Designing a minibinder against a DUF190 domain-containing protein

The target is a DUF190 domain-containing protein from a Peregrinibacteria bacterium.

Target sequence: MSESILAGEHRLLRIHFGEEDKFERTRLSQLILKLARKQNLAGCTIVRGMAGFGKGHRLHTQFQMEGAGWDLPLVIEVVDQKEKIERFLKEIEPMLSGTLVTEERAMVHHYSARMASDPSDRKGD

Starting binder: SKEDYREGFENAMRKLKKIMDPEDFKKFEKSINELKKRGDLSEEEIREALYEIVDKYGPDQPKEIRNQMQVVRVFFILMVDEENQ

The predicted pose of the binder on its target:
Amino acid sequence: MSESILAGEHRLLRIHFGEEDKFERTRLSQLILKLARKQNLAGCTIVRGMAGFGKGHRLHTQFQMEGAGWDLPLVIEVVDQKEKIERFLKEIEPMLSGTLVTEERAMVHHYSARMASDPSDRKGD
Amino acid sequence: SKEDYREGFENAMRKLKKIMDPEDFKKFEKSINELKKRGDLSEEEIREALYEIVDKYGPDQPKEIRNQMQVVRVFFILMVDEENQ
Repeated sequence: MSESILAGEHRLLRIHFGEEDKFERTRLSQLILKLARKQNLAGCTIVRGMAGFGKGHRLHTQFQMEGAGWDLPLVIEVVDQKEKIERFLKEIEPMLSGTLVTEERAMVHHYSARMASDPSDRKGD
Repeated sequence: SKEDYREGFENAMRKLKKIMDPEDFKKFEKSINELKKRGDLSEEEIREALYEIVDKYGPDQPKEIRNQMQVVRVFFILMVDEENQ
């Protein structure tokens, strides 16, 4: 019941930015990952690239910038049903200036998430 | 870090105060502050209450204000999570 209901056509959201990108002094990757967890999204993965650039055409590369750390390209992949992805995107939209964001359909064949406990099950926490 | 989330929340509230109608901001701020005092709510209940506050005060506001309301909501959620750890 639960697994078959959640399987099927979902959305894959990809967000491209540099690992040193920040919003309000917090790393953008950290914000998005934590929010995806808090919103109980089915999947969220950060992928780090060796080199690349986004809409701003700033090169992100593992070749060292003068004495500084690496600003490698990141792609965050988020998967869930369309409605949850659209809501999530609206939530984080203020933080996405200078990023490239794409959305595509994804067929989910296996998903067996134990949803976060029902609020009634958490009384006393 | 915990302090960064708190600072992000406070900064977003300051930006809203500067750009919102004073009476609208006062109502929004009151709702947010009342929610901050609710130590009895689960994280799910807090998240839903934040959605309700933004839905109540946001739809008639310009895009810039709606965006800052989302920033307030985001940092509120993250700030509460860090305080519970």

All structures and outcomes here are computed predictions, not measurements.

Round 1. The predicted binding call for Glu7→Pro/Glu44→Leu is a loss against the starting design, our first reference. Binder Glu7 forms a salt bridge with target Arg25, while binder Glu44 has no stable contact. The mutant cannot be placed reliably, but proline removes the charge and may distort helix 1.

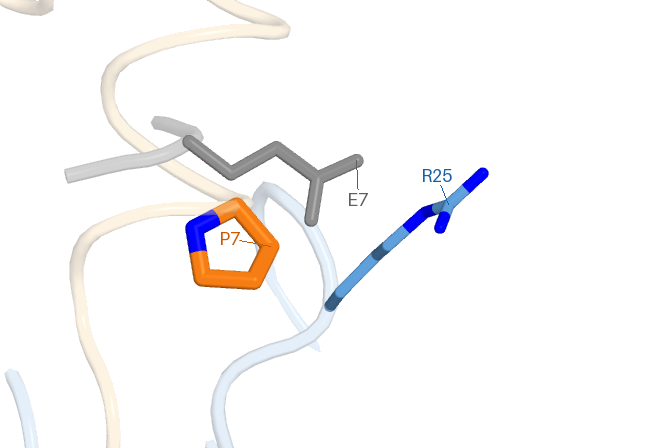
Glu7→Pro beside target Arg25, with the old side chain gray, the new one orange and the target blue. Here and below, any dashes link polar atoms that lie close in one sampled model; the text counts only contacts that most of the models share.

Round 2. Mutant Glu7→Asp/Gly8→Ala shows enhanced predicted binding. The shorter acid keeps the bridge to target Arg25, which binder Asp4 now also pairs with. Alanine rests on target Glu24, which glycine only grazed, and may steady the helix too. This becomes the reference.

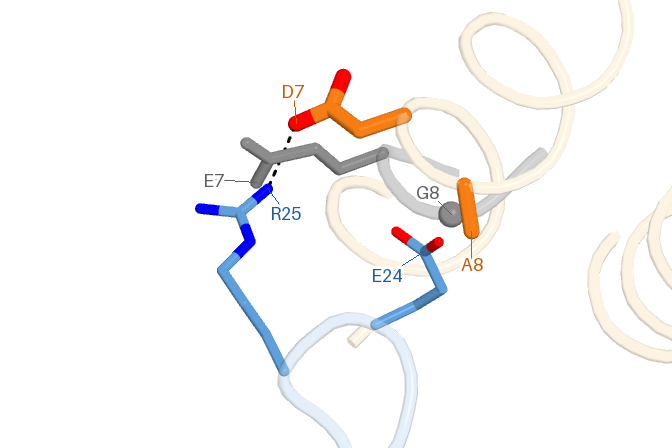
Glu7→Asp/Gly8→Ala with target Glu24 and Arg25.

Round 3. Introducing Leu78→Trp/Glu82→Asp sharply lowers predicted affinity. In helix 4 of the reference, Leu78 lies against target Lys34, which Glu82 only brushes. The mutant has no trustworthy pose, so crowding by the large indole is just a guess.

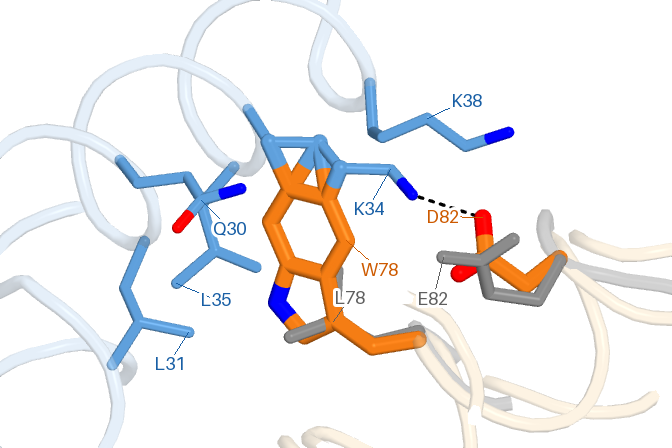
Leu78→Trp/Glu82→Asp with target Leu31, Lys34, Leu35 and Lys38.

Round 4. With Glu43→Ile/Val74→Phe in place, predicted binding falls. Binder Glu43 pairs with target Lys38, and binder Val74 sits against target Leu35, Glu91 and Met95. The new arrangement is uncertain; the missing charge, the bulky ring or both could be responsible.

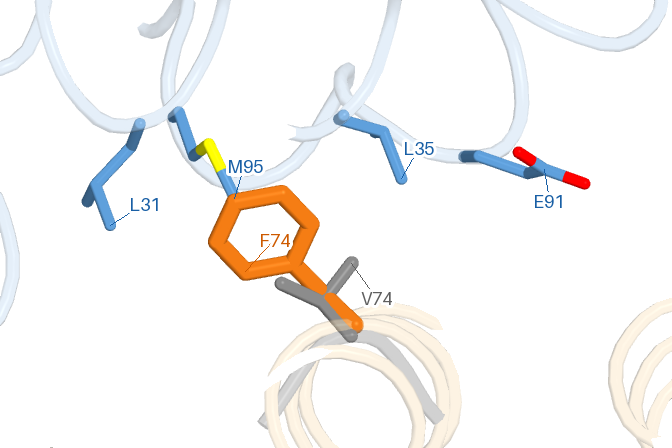
Val74→Phe with target Leu31, Leu35, Glu91 and Met95.

Round 5. The computed call for Asp4→Leu/Tyr51→Arg is a gain in binding. Leucine replaces a salt bridge to target Arg25 with packing. In helix 3, arginine trades tyrosine's hydrogen bonds to target Gln39 and Glu91 for a salt bridge with Glu91, which plausibly offsets lying against the target's positive Arg87. Both mutations enter the reference.

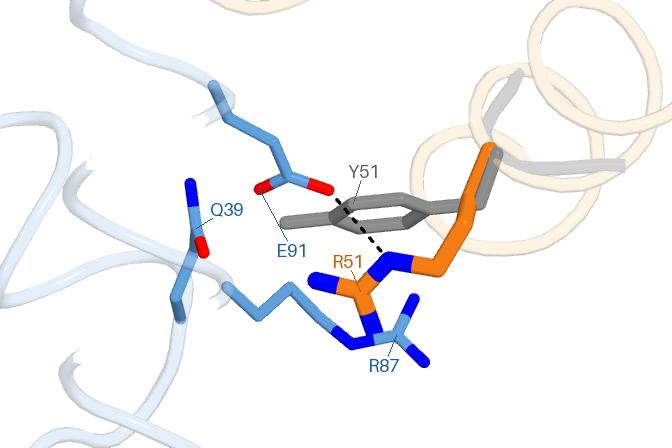
Tyr51→Arg with target Gln39, Arg87 and Glu91, the old binder superimposed on the new pose.

Round 6. Mutant Ala8→Lys/Arg47→Lys has greatly diminished predicted binding. Binder Lys8 hydrogen-bonds to target Thr26 and the Glu24 backbone instead of packing. Binder Lys47 keeps arginine's bond to the target Lys38 backbone but no longer packs there. Binder Gln70 and Phe75 also leave target Glu91 and Leu31, respectively, suggesting that the new polar contacts do not repay the lost fit.

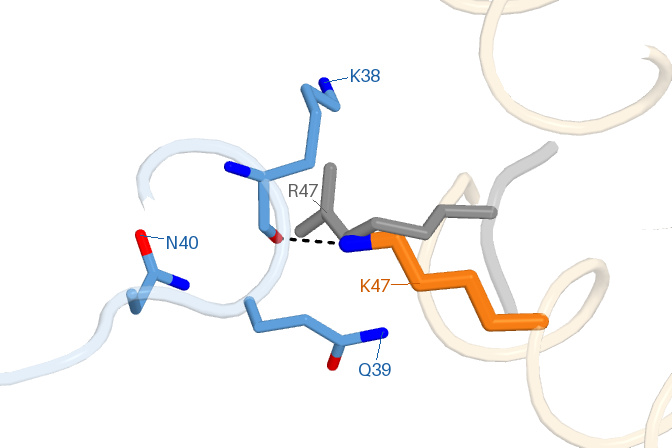
Arg47→Lys with target Lys38, Gln39 and Asn40.

Round 7. Introducing Asp7→Gln/Asn67→Tyr lowers expected affinity substantially. Glutamine loses what had become a faint contact with target Arg25. Tyrosine keeps asparagine's contact with target Pro94 and adds Phe23, but binder Lys63 loses its bridge to target Glu93. The ring may be displacing its neighbours.

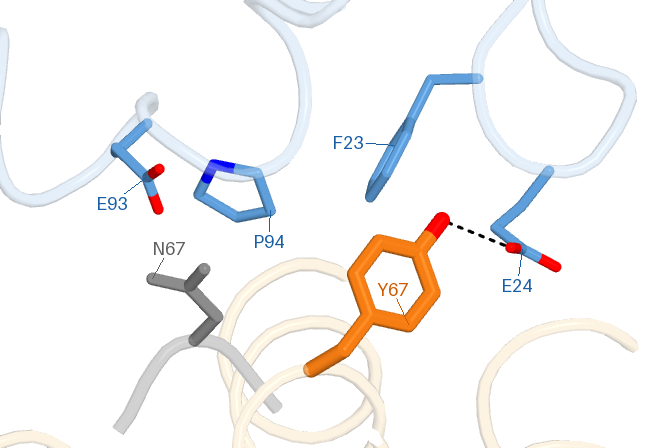
Asn67→Tyr with target Phe23, Glu24, Glu93 and Pro94.

Round 8. With Arg47→Pro/Asp81→Leu, modelled binding falls steeply. Both original residues hold target Lys38, arginine by its backbone and aspartate by its charge. No dependable pose emerges, but neither new side chain can make those polar bonds, and proline may disrupt helix 3.

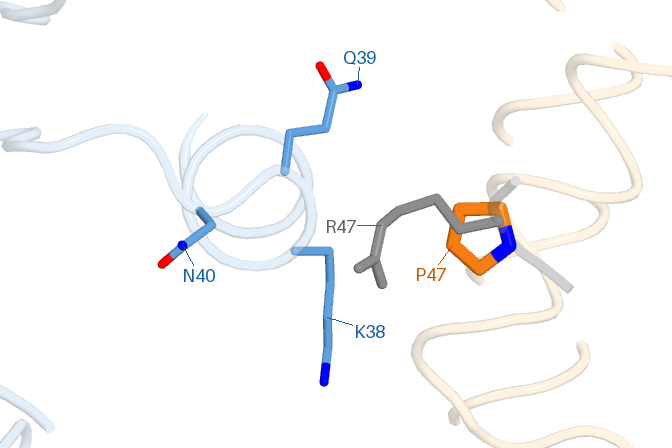
Arg47→Pro with target Lys38, Gln39 and Asn40.

Round 9. The prediction for Leu4→His/Arg51→His is a large loss of binding. Binder His4 only skims target Arg25, where leucine packed, and binder His51 gives up both Arg87 and Glu91 on the target. Histidine, shorter than arginine and mostly neutral, probably cannot replace that salt bridge.

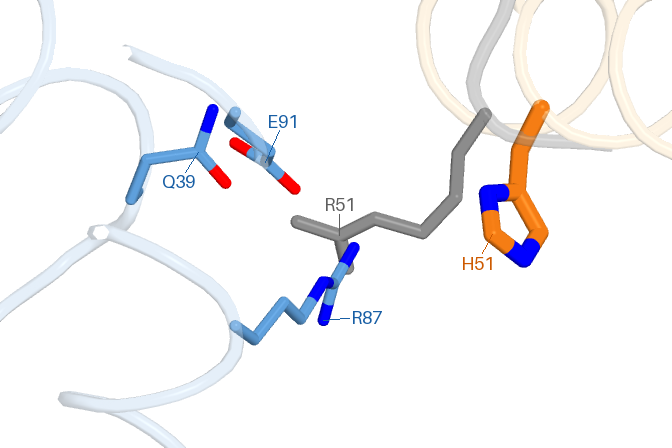
Arg51→His with target Gln39, Arg87 and Glu91.

Round 10. For mutant Arg47→Ile/Val74→Ile, predicted binding is enhanced. Binder Ile47 forgoes the backbone hydrogen bond and leans on target Lys38 and Gln39. Binder Ile74 keeps valine's target partners, Leu35 and Met95, perhaps filling that hydrophobic patch better. Binder Arg73 also gains a hydrogen bond to target Gln39, and binder Leu78 reaches target Leu35. This is the new reference.

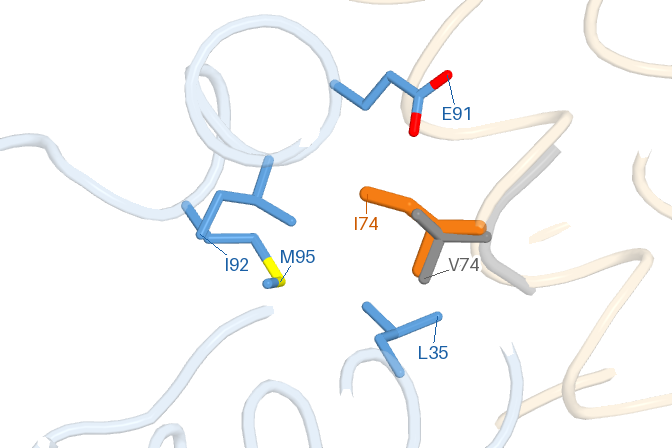
Val74→Ile with target Leu35, Glu91, Ile92 and Met95.

Round 11. Introducing Gln70→Val/Ile74→Phe greatly lowers computed affinity. Valine retains glutamine's contacts with target Glu91 and Pro94, and phenylalanine adds target Phe23 to Leu35 and Met95. Yet binder Ile47 and Arg73 both release target Gln39. As in round 4, the ring may be too large to let the binder seat.

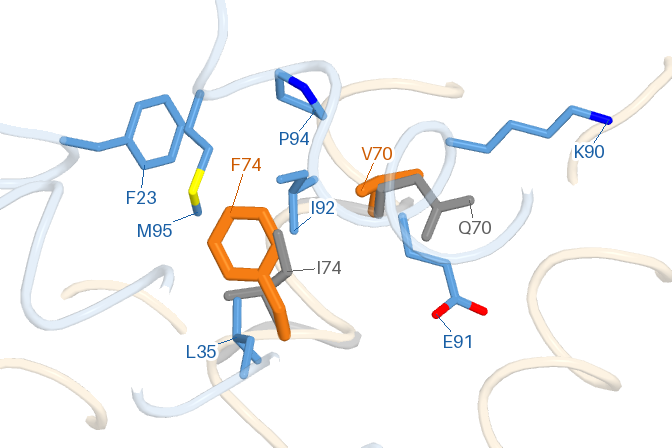
Gln70→Val/Ile74→Phe with target Phe23, Leu35, Glu91, Pro94 and Met95.

Round 12. With Glu43→Tyr/Arg51→Glu in place, predicted binding drops sharply. Tyrosine still lies on target Lys38 but cannot pair with its charge. Binder Glu51 scarcely reaches target Arg87 and may be repelled by target Glu91, arginine's partner. The broken salt bridges are a likely cause.

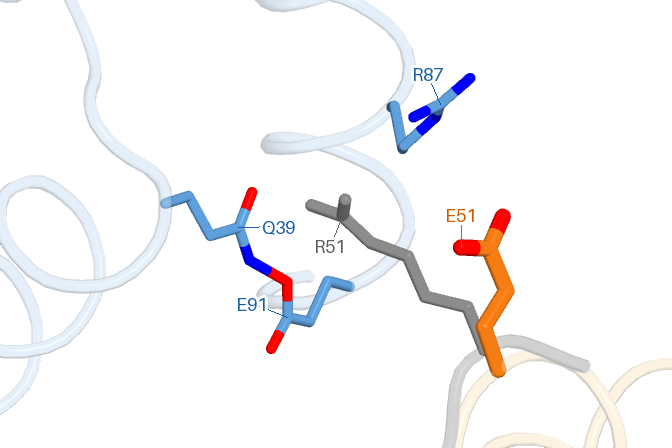
Arg51→Glu with target Gln39, Arg87 and Glu91.

Round 13. The modelled call for Arg73→Lys/Ile77→Lys is a large loss. Binder Arg73 engages target Gln39 and Glu91, whereas its replacement holds neither. Binder position 77, previously a marginal contact, now bridges to Glu91, but binder Ile47 comes away from target Lys38 and Gln39. Relocating the bridge apparently does not preserve the surrounding network.

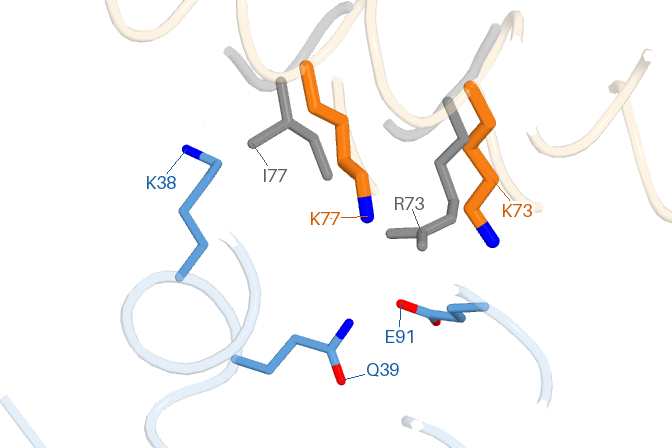
Arg73→Lys/Ile77→Lys with target Lys38, Gln39 and Glu91.

Round 14. Mutant Lys2→Leu/Arg51→Trp shows much diminished binding in the model. Binder position 2 makes no lasting contact either way. Tryptophan covers target Arg87 and Glu91 without a salt bridge, and binder Ile47 and Arg73 lose target Gln39. Bulk seems a poor substitute for charge here.

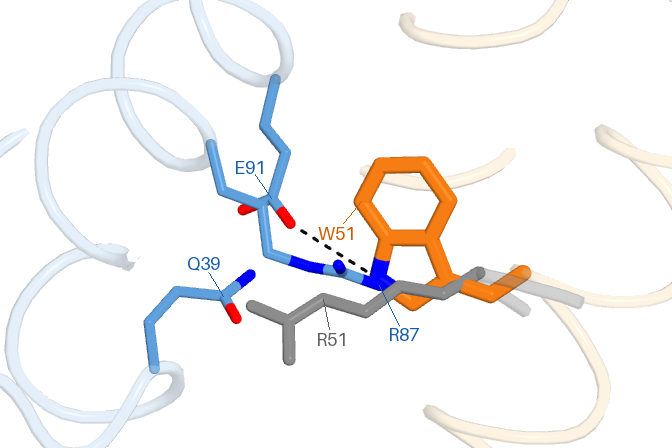
Arg51→Trp with target Gln39, Arg87 and Glu91.

Round 15. Introducing Gln70→Tyr/Leu78→Met lowers predicted affinity. Tyrosine keeps target Pro94, adds Phe23 and Met95, and hydrogen-bonds to the Glu91 backbone. Methionine trades target Lys38 for Leu31. Meanwhile binder Ala8, Ile47 and Arg51 each lose packing, so the local gains may come at the expense of the wider fit.

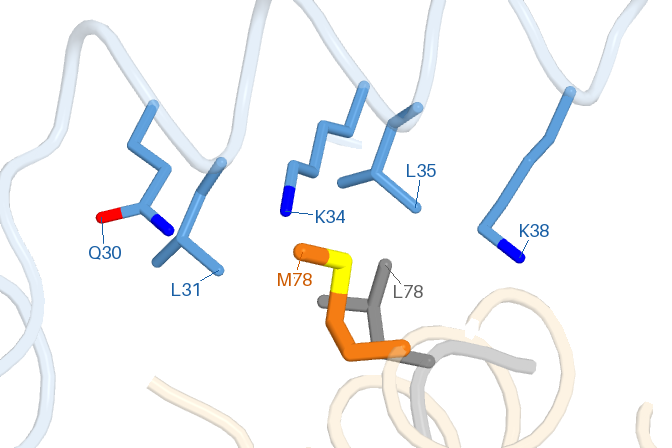
Leu78→Met with target Leu31, Lys34, Leu35 and Lys38.

Round 16. With Gln70→Lys/Val71→Leu in place, predicted binding rises. Lysine leaves target Glu91 but stays on Pro94, adding a salt bridge to Glu93, packing against Lys90 and a hydrogen bond to that residue's backbone. Leucine keeps valine's target partners, Phe23 and Pro94, possibly more snugly. Binder Asp7 regains its bridge to target Arg25, and binder Arg51 bonds to target Gln39. Either mutation could be responsible, and both join the reference.

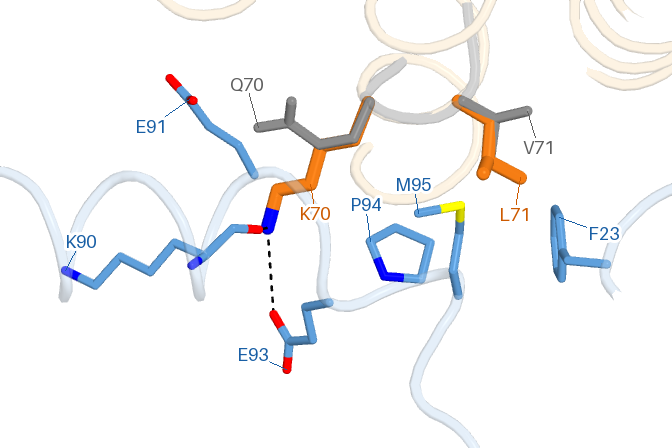
Gln70→Lys/Val71→Leu with target Phe23, Lys90, Glu93 and Pro94.

Round 17. The predicted call for Ala8→Lys/Arg73→Lys is a large loss. Binder Lys8 again swaps packing on target Glu24 for a backbone hydrogen bond, while its neighbours Leu4 and Asp7 let go of target Arg25. Binder Lys73 keeps the bridge to target Glu91 this time but misses Gln39, perhaps because an amine cannot span both as a guanidinium can.

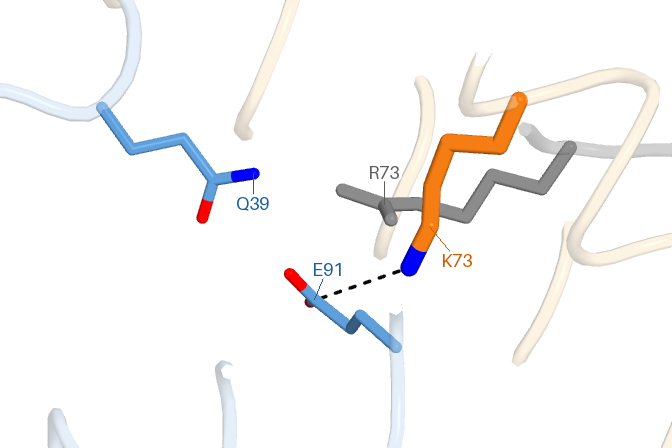
Arg73→Lys with target Gln39 and Glu91.

The best design is the round 16 reference, which combines the mutations of rounds 2, 5, 10 and 16. It has a confidently modelled interface and is predicted to bind far better than the start.

Final binder: SKELYRDAFENAMRKLKKIMDPEDFKKFEKSINELKKRGDLSEEEIIEALREIVDKYGPDQPKEIRNQMKLVRIFFILMVDEENQ

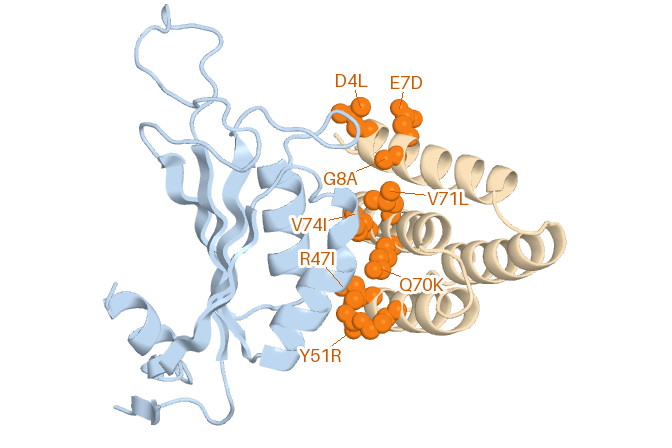
The final complex, with the target pale blue, the binder pale orange and side chains that differ from the start as orange spheres.

Since mutations came in pairs, preferences at single positions are inferences. The predictions favor a hydrophobic centre on binder helix 4, with medium-sized aliphatic residues at 71, 74 and 78 and the original Phe75, together covering target Phe23, Leu31, Leu35, Pro94 and Met95. Beside it, they favor binder Ile47 against target Lys38 and Gln39.

Around that centre they favor matched charges: binder Arg51 and Arg73 for target Glu91 and nearby Gln39, binder Lys63 and Lys70 for target Glu93, and binder Glu43 and Asp81 for target Lys38. On binder helix 1, Leu4 and Asp7 suit target Arg25, and a small alanine at 8 suits target Glu24.

The predictions disfavor proline in the contacting helices, lysine at binder positions 8 or 73, replacing Arg51 or the acids at 43 and 81, and aromatic rings at 67, 70, 74 or 78. A larger side chain that gains contacts locally often appears to cost others across the interface.